# Editing a minibinder against a STAS domain-containing protein

Target, a STAS domain-containing protein from Cellulomonas: MTTTLLDHRAAGCPPAEPLDAGDWLTATLRPTGALGREDAVRLADVLGPLSASASLVIVDLGAARIASRRVAAVLDDAGARLEHRGGGLICVNVDPDDRTHLTDAGGHAVVVDAPPSAGPDDLDDQD

Starting binder: PSSEEKMKERLRRVADDLKRALKGWKVKIIDEVQPRKPPYSLAWYIELIAHDKGKRIPISLTISN

Computed backbone of the complex, before any changes:
């Protein structure tokens, strides 16, 4: 597949419809523990307003595991909603065993292997 | 009108909207609008913790231009 299907264009966190003021808002969440079905409900409740208001959502899974496919589905759905607004959702520090849950859910919760959390001091307010 | 003031106001409004949307939760604001450290991107943040039945989700909101 050497065509225009490269994710590069679609993976944008560029505020494609920025407020022209250049402002953008990043929300970072750090859930902990084995995230089960009840945690999916909690994440959906938090991500609902954030997906409507933020440009970029970063979910730091460094202290968490995905223990339910519903968690992956909730993250994917929020990522898709953010992409429709020109933003995105990325997951950082994802356990290698959990990555397939996110790609299987739809790939809209983008796994980033080079964690910006080591550098959010310089990138926390943008992608 | 200062772009700093507009960024801070937007940040507070989003934090308030989040708190209102999670009204069945306890939402505690730990830090208020604070500048990020130099160098020189103007960035402001609010840090909060959302609680639901003993579960905690730390949330950091940052705005910049």
């Amino acid at each position: 597949m050497t065509t225009t299907l490269l994710d590069h264009r679609a993976a944008g966190c560029p505020p494609a419809e920025p407020l022209d003021a250049g402002d953008w808002l990043t929300a970072t969440l750090r859930p902990t523990g084995a995230l089960g079905r009840e945690d999916a409900v909690r994440l959906a409740d938090v991500l609902g307003p954030l997906s409507a208001s933020a440009s970029l959502v970063i979910v730091d899974l460094g202290a968490a595991r995905i223990a339910s496919r519903r968690v992956a589905a909730v993250l994917d759905d929020a990522g898709a909603r953010l992409e429709h607004r020109g933003g995105g959702l990325i997951c950082v520090n994802v356990d290698p065993d959990d990555r397939t849950h996110l790609t299987d859910a739809g790939g809209h919760a983008v796994v980033v292997d080079a964690p910006p959390s080591a550098g959010p001091d310089d990138l926390d307010d943008q992608d | 009108p200062s772009s700093e003031e507009k960024m801070k106001e937007r940040l507070r409004r989003v934090a308030d909207d989040l708190k209102r949307a999670l009204k069945g939760w306890k939402v505690k604001i730990i830090d208020e609008v604070q500048p990020r450290k130099p160098p020189y991107s103007l960035a402001w943040y609010i840090e909060l913790i959302a609680h639901d039945k003993g579960k905690r989700i730390p949330i950091s909101l940052t705005i910049s231009n």

Every structure and binding outcome here comes from computation rather than experiment.

## 1. L18A and T62I

Problem: In the starting binder, our first parent sequence, L18 in helix 1 rests on target P49 and L50. T62 in strand 3 forms a backbone hydrogen bond with target T26. Do L18A and T62I bring about stronger predicted binding?

Solution: No, predicted binding weakens, so the parent stays. A18 only grazes target P49, while I62 keeps the backbone bond. Lost hydrophobic packing is a plausible cause, though either edit could contribute.

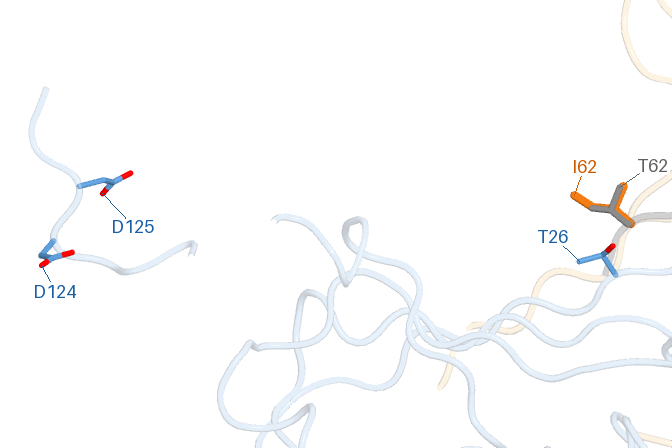
T62I near target T26, D124 and D125, with the old side chain gray, the new one orange and target residues blue. Throughout, dashed lines are the polar contacts of just the one model drawn; a bond that most other predictions lack is treated as absent in the text.

## 2. K55A and I57P

Problem: In strand 3, K55 forms a salt bridge with target D39 and touches R42, while I57 lies against target L29. True or false: K55A with I57P is predicted to favor binding over the parent sequence.

Solution: False; predicted binding is far weaker, and both edits are dropped. A55 has no lasting contact, the binder shifts, and backbone bonds to target T28 and R30 disappear. Proline, lacking an amide hydrogen, may disrupt strand pairing just as alanine removes the salt bridge.

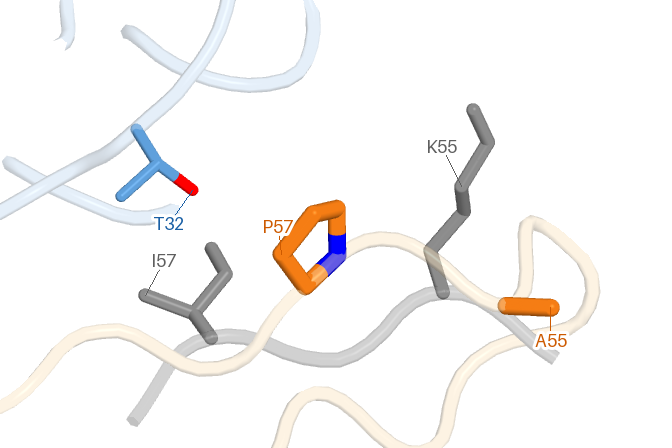
I57P and K55A near target T32, with the parent superimposed on the new pose.

## 3. R10M and W25Y

Problem: R10 in helix 1 brushes target D23, L25, S53 and S55. Loop residue W25 covers target R42, D45 and V46. Is the R10M, W25Y variant predicted to be a stronger or weaker binder than the parent sequence?

Solution: Weaker in the prediction, so it is discarded. M10 brushes only target S53. Y25 hydrogen-bonds to target D45 but leaves V46, and the new bond may not repay the lost coverage.

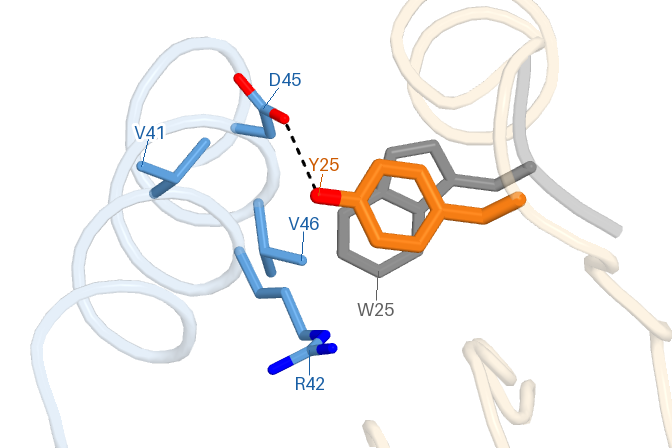
W25Y beside target V41, R42, D45 and V46.

## 4. R10Y and V14L

Problem: R10 lightly touches the patch around target L25 and S53, where its helix neighbor V14 sits. What would you expect R10Y with V14L to do to binding, if anything?

Solution: Probably weaken it, according to the prediction, and the parent stays. Y10 makes only glancing contacts, L14 loses target S53, and binder M7 leaves target D23. The new side chains may keep the helix from seating closely.

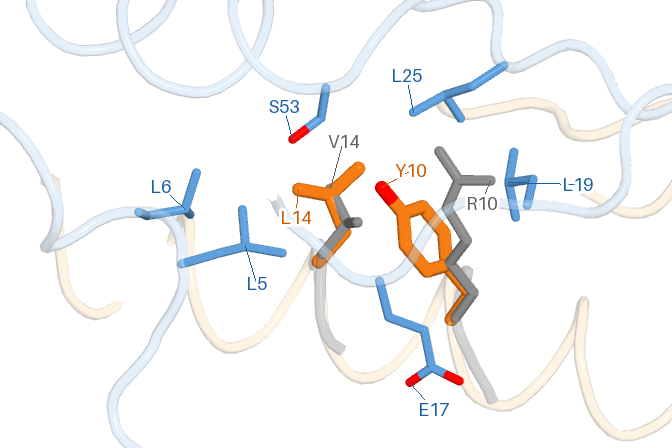
R10Y and V14L near target L5, L6, E17, L19, L25 and S53, with the parent superimposed on the new pose.

## 5. K6R and P58L

Problem: K6 in helix 1 has no lasting target contact, and P58 in strand 3 pairs with the backbone of target R30. Does predicted binding get worse or better with K6R and P58L?

Solution: Better, most likely, and this variant becomes the parent sequence. R6 forms a salt bridge with target D23, L58 keeps its pairing, and binder R56 gains a backbone bond to target T32. Arginine's reach and a more regular strand without proline could both help.

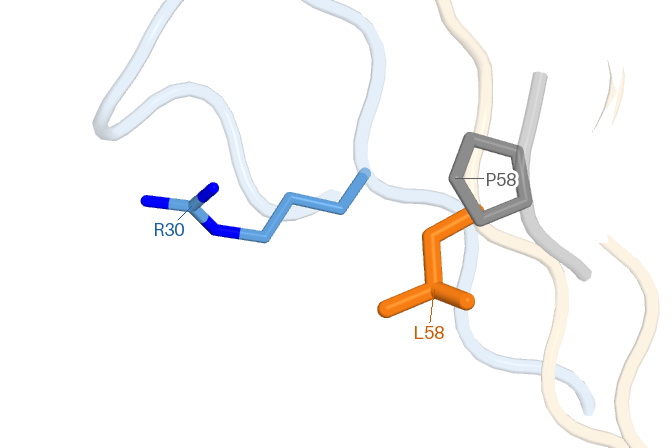
P58L opposite target R30.

## 6. K55F and R56K

Problem: In strand 3, K55 forms a salt bridge with target D39 and hydrogen-bonds to the A34 backbone. Binder R56 pairs with and rests on target T32. Do K55F and R56K bring about stronger predicted binding than the parent's?

Solution: Yes, stronger binding is predicted, and both edits join the parent sequence. F55 nestles among target P31, L35, D39, R42 and L43, while K56 keeps the backbone pairing. Filling this partly hydrophobic pocket plausibly outweighs the lost salt bridge, although R56K may also contribute.

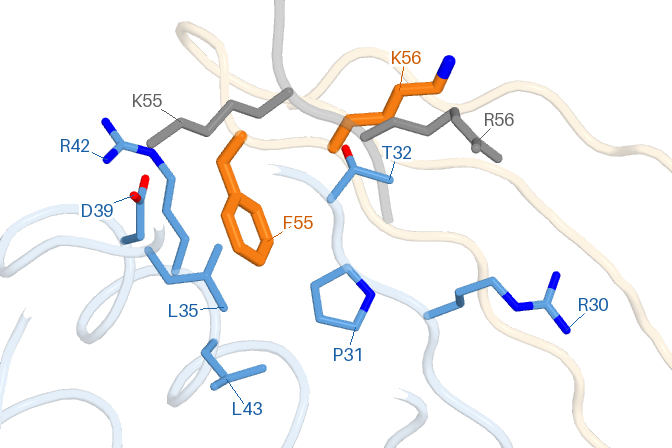
K55F and R56K among target R30, P31, T32, L35, D39, R42 and L43.

## 7. F55W and S64L

Problem: F55 fills that pocket, and S64, at the far end of strand 3, pairs with target W24. True or false: relative to the parent sequence, F55W with S64L is predicted to favor binding.

Solution: False; predicted binding falls sharply, and neither edit is kept. W55 hydrogen-bonds to the backbone of target T32 but loses L43, while L64 stays paired. The larger ring may fit the pocket poorly, though its effect is not isolated.

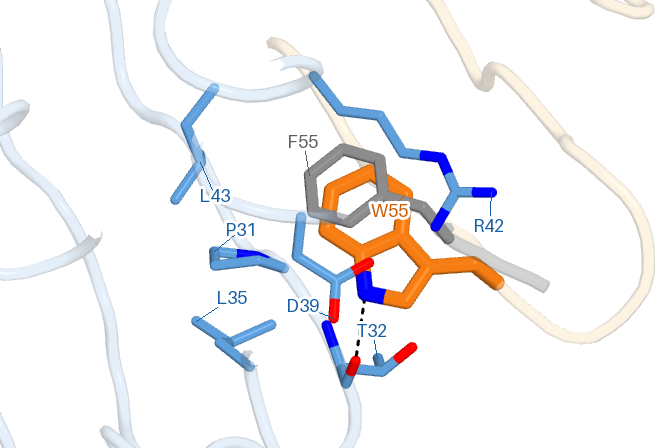
F55W among target P31, T32, L35, D39, R42 and L43.

## 8. W25E and F55Q

Problem: Loop residue W25 lies on target R42 and V46, and F55 occupies the pocket. Is the W25E, F55Q variant a stronger or weaker predicted binder than the parent sequence?

Solution: Far weaker, as modelled, so the parent stays. E25 makes no sustained contact, and Q55 trades pocket packing for a hydrogen bond to the backbone of target T32. These polar side chains probably cannot replace two buried rings, and target D45 may repel the glutamate.

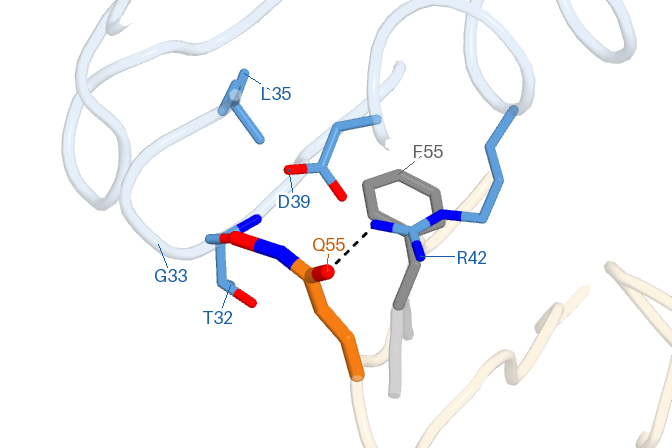
F55Q near target T32, G33, L35, D39 and R42, with the parent superimposed on the new pose.

## 9. L22F and K53L

Problem: L22 in helix 1 touches target V46, and loop residue K53 leans on target R42. What, if anything, would you expect L22F with K53L to do to binding?

Solution: Probably weaken it greatly, by prediction, so both are dropped. F22 still meets target V46, but binder W25 no longer does, and L53 only skims target R42. The new ring may crowd its neighbors, while leucine may lack lysine's reach.

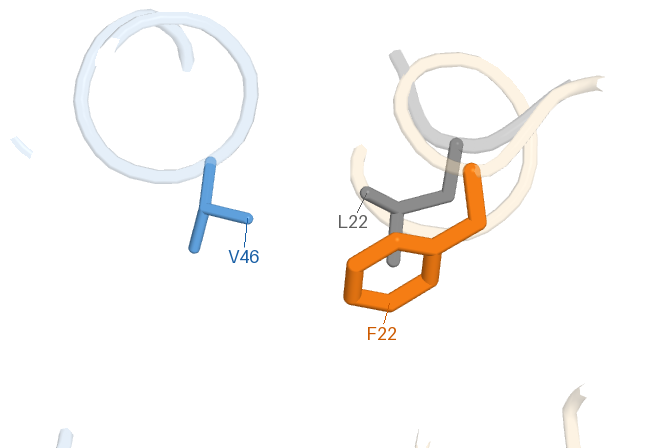
L22F beside target V46.

## 10. S60K and I63Q

Problem: In strand 3, S60 pairs with target T28, and I63 rests on target D23 and L25. Can you tell whether predicted binding gets worse or better with S60K and I63Q?

Solution: Much worse, most likely, and the parent stands. K60 stays paired, while Q63 exchanges its packing for a hydrogen bond to the backbone of target G22. Losing a hydrophobic partner for target L25 is a likely cost, though S60K may add to it.

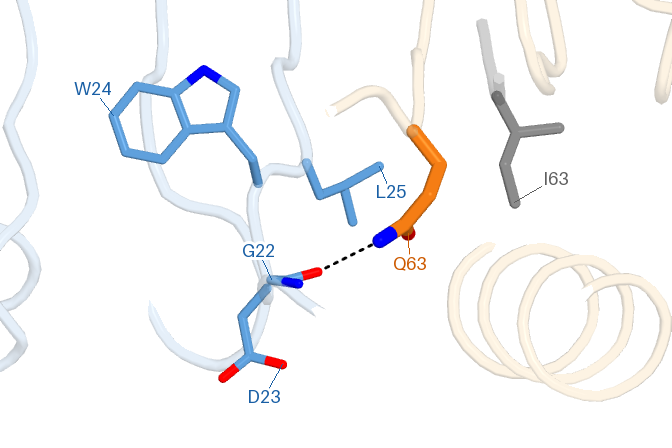
I63Q near target G22, D23, W24 and L25.

## 11. K56W and S60A

Problem: Strand residues K56 and S60 form backbone bonds with target T32 and T28, respectively. Do K56W and S60A bring about stronger predicted binding than that of the parent sequence?

Solution: No, predicted binding weakens, and the variant is set aside. Both bonds survive, so the local contacts do not explain the result. Farther away, binder R10 approaches the similarly charged target R85, which may be unfavorable.

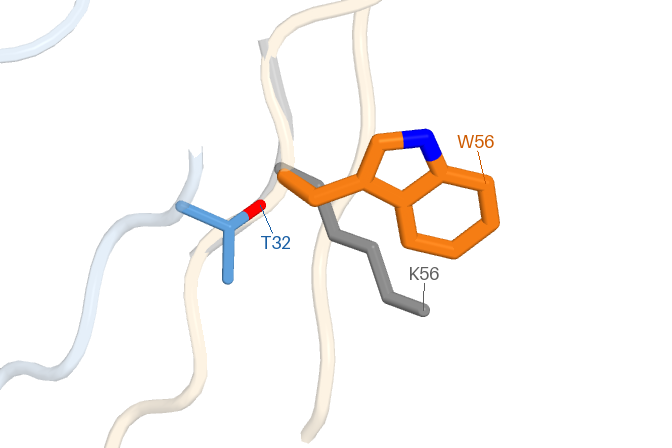
K56W beside target T32.

## 12. K53R and I59L

Problem: Loop residue K53 touches target R42, and I59 in strand 3 spans target L29 and V46. True or false: K53R with I59L is expected to favor binding over the parent sequence.

Solution: False; the pair is predicted to disfavor binding and is dropped. R53 brings its positive charge close to target R42, and L59 keeps target L29 but loses V46. Repulsion and a poorer shape match may both matter.

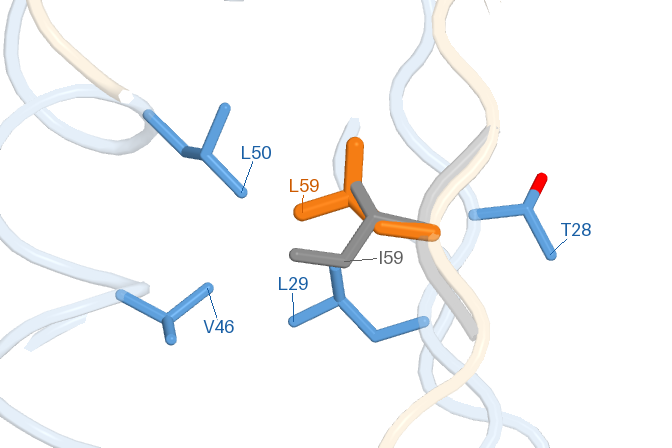
I59L near target T28, L29, V46 and L50.

## 13. F55K and I59M

Problem: In strand 3, F55 fills the pocket by target L35, and I59 contacts target L29 and V46. Is the F55K, I59M variant predicted to bind more strongly or more weakly than the parent sequence?

Solution: Much more weakly, as computed, so the parent stays. K55 recovers the salt bridge with target D39 but gives up the ring's packing, and M59 misses target V46. The charge pair seems a poor substitute for those nonpolar contacts.

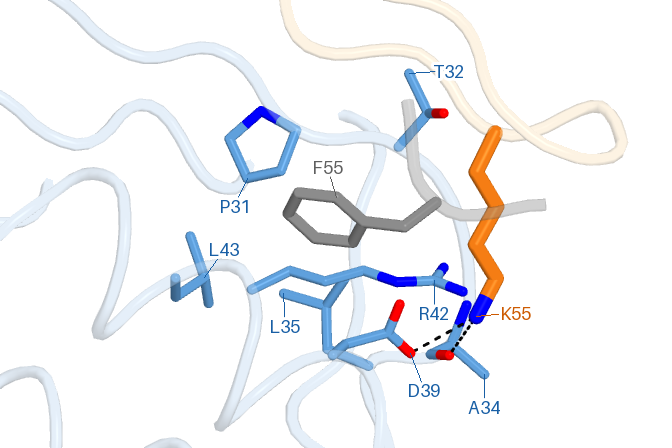
F55K among target P31, T32, A34, L35, D39, R42 and L43.

## 14. A21I and F55K

Problem: A21 in helix 1 touches target P49, while F55 sits in the pocket. What would you expect A21I with F55K to do to binding, if anything?

Solution: Probably weaken it a great deal, the prediction says, and neither edit is kept. I21 adds contact with target D45, and K55 again bridges to target D39. Two large setbacks sharing F55K suggest that losing the ring is the main cost.

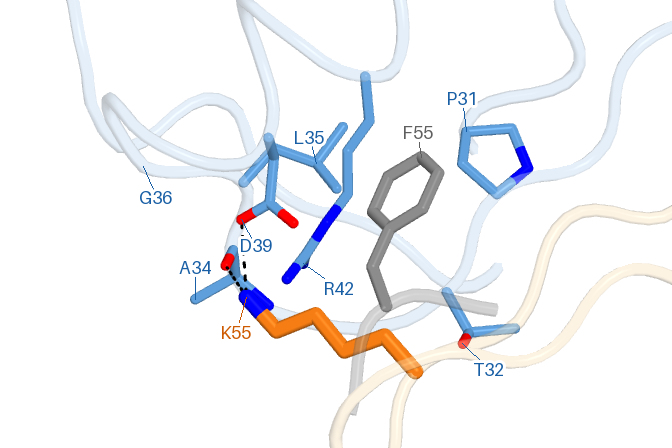
F55K near target P31, T32, A34, L35, G36, D39 and R42.

## 15. A21K and S64Y

Problem: Helix residue A21 meets target P49, and strand residue S64 pairs with target W24. Does predicted binding get worse or better with A21K and S64Y?

Solution: Most likely neither, so the parent sequence is retained. K21 adds a salt bridge with target D45, and Y64 lays its ring against target W24. These contacts may be too exposed to water to add much, or the edits may offset each other.

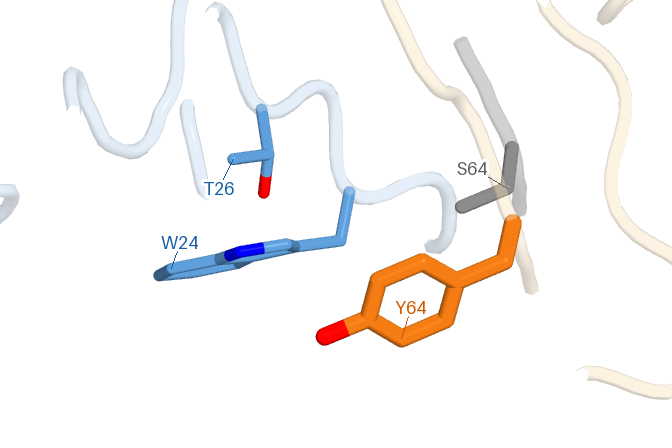
S64Y beside target W24 and T26.

## 16. K56H and L61R

Problem: In strand 3, K56 pairs with target T32, and L61 sits against target A27. Do K56H and L61R bring about stronger predicted binding than the parent's?

Solution: No, predicted binding is far weaker, and the variant is discarded. The binder cannot be placed reliably, so its contacts are unknown. Forcing a long, charged arginine into a nonpolar site is one possible cause.

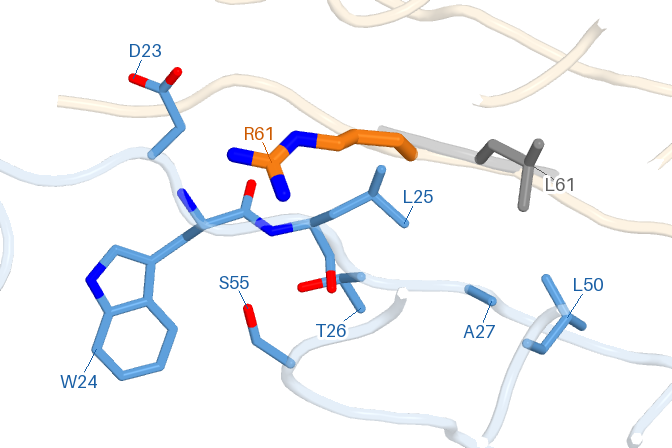
L61R near target D23, W24, L25, T26, A27, L50 and S55, with the variant superimposed on the parent's pose.

## 17. D17N and I57V

Problem: D17 in helix 1 grazes target P49 and S53, and I57 in strand 3 rests on target L29 and P31. True or false: relative to the parent sequence, D17N with I57V is predicted to favor binding.

Solution: False; predicted binding is about the same, and the parent stays. N17 has no persistent contact, while V57 touches target L29, R30 and P31. Valine, also beta-branched and hydrophobic, probably does isoleucine's job.

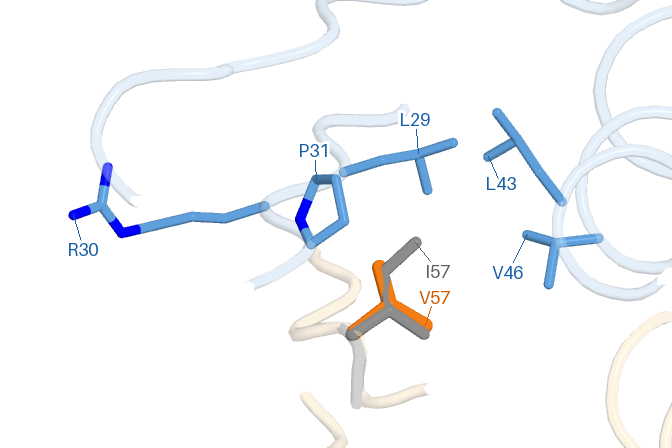
I57V among target L29, R30, P31, L43 and V46.

## 18. R10I and L18F

Problem: In helix 1 of the parent sequence, R10 lies on target L25 and hydrogen-bonds to the S53 backbone. Binder L18 touches target V46. Is the R10I, L18F variant a stronger or weaker predicted binder?

Solution: Weaker, as modelled, so it is dropped. F18 reaches target V46, P49 and L50, but I10 only brushes target D23, and binder V14 loses target S53. The ring's wider coverage may not compensate for the losses earlier in the helix.

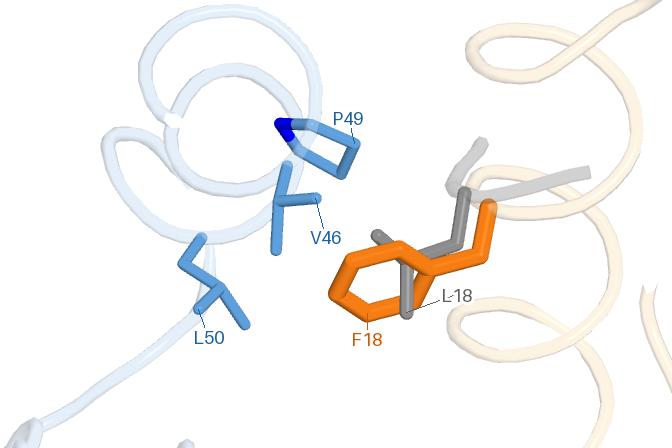
L18F beside target V46, P49 and L50.

## The resulting design

The best design is variant 6, carrying K6R, K55F, R56K and P58L. It is predicted to bind far better than the starting binder, with a confidently modelled interface.

Final sequence: PSSEERMKERLRRVADDLKRALKGWKVKIIDEVQPRKPPYSLAWYIELIAHDKGFKILISLTISN

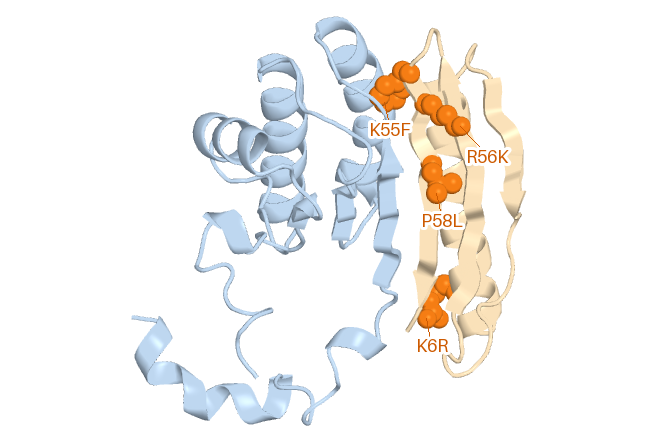
The final complex, with the target pale blue, the binder pale orange and side chains that differ from the start as orange spheres.

## What this target wants

Because the edits come in pairs, preferences at single positions are inferences. The predictions favor a binder strand whose positions 56, 58, 60, 62 and 64 pair with the backbone of target T32, R30, T28, T26 and W24. The alternating side chains are hydrophobic: isoleucine or valine at 57, isoleucine at 59 and 63, and leucine at 61. The best-supported preference is phenylalanine at 55, in the pocket lined by target P31, L35 and L43.

Beside the strand, the predictions favor binder L18, L22 and W25 around target V46, with binder V14 and R10 against target L25 and S53. Salt bridges flank this core, from binder R6 to target D23 and from binder D52 to target R42.

The predictions disfavor proline within the pairing strand, polar replacements at binder positions 25, 55, 61 and 63, bulkier residues at 22 and 55, and arginine at 53 beside target R42. In these models, a new hydrogen bond or salt bridge seldom makes up for lost hydrophobic packing.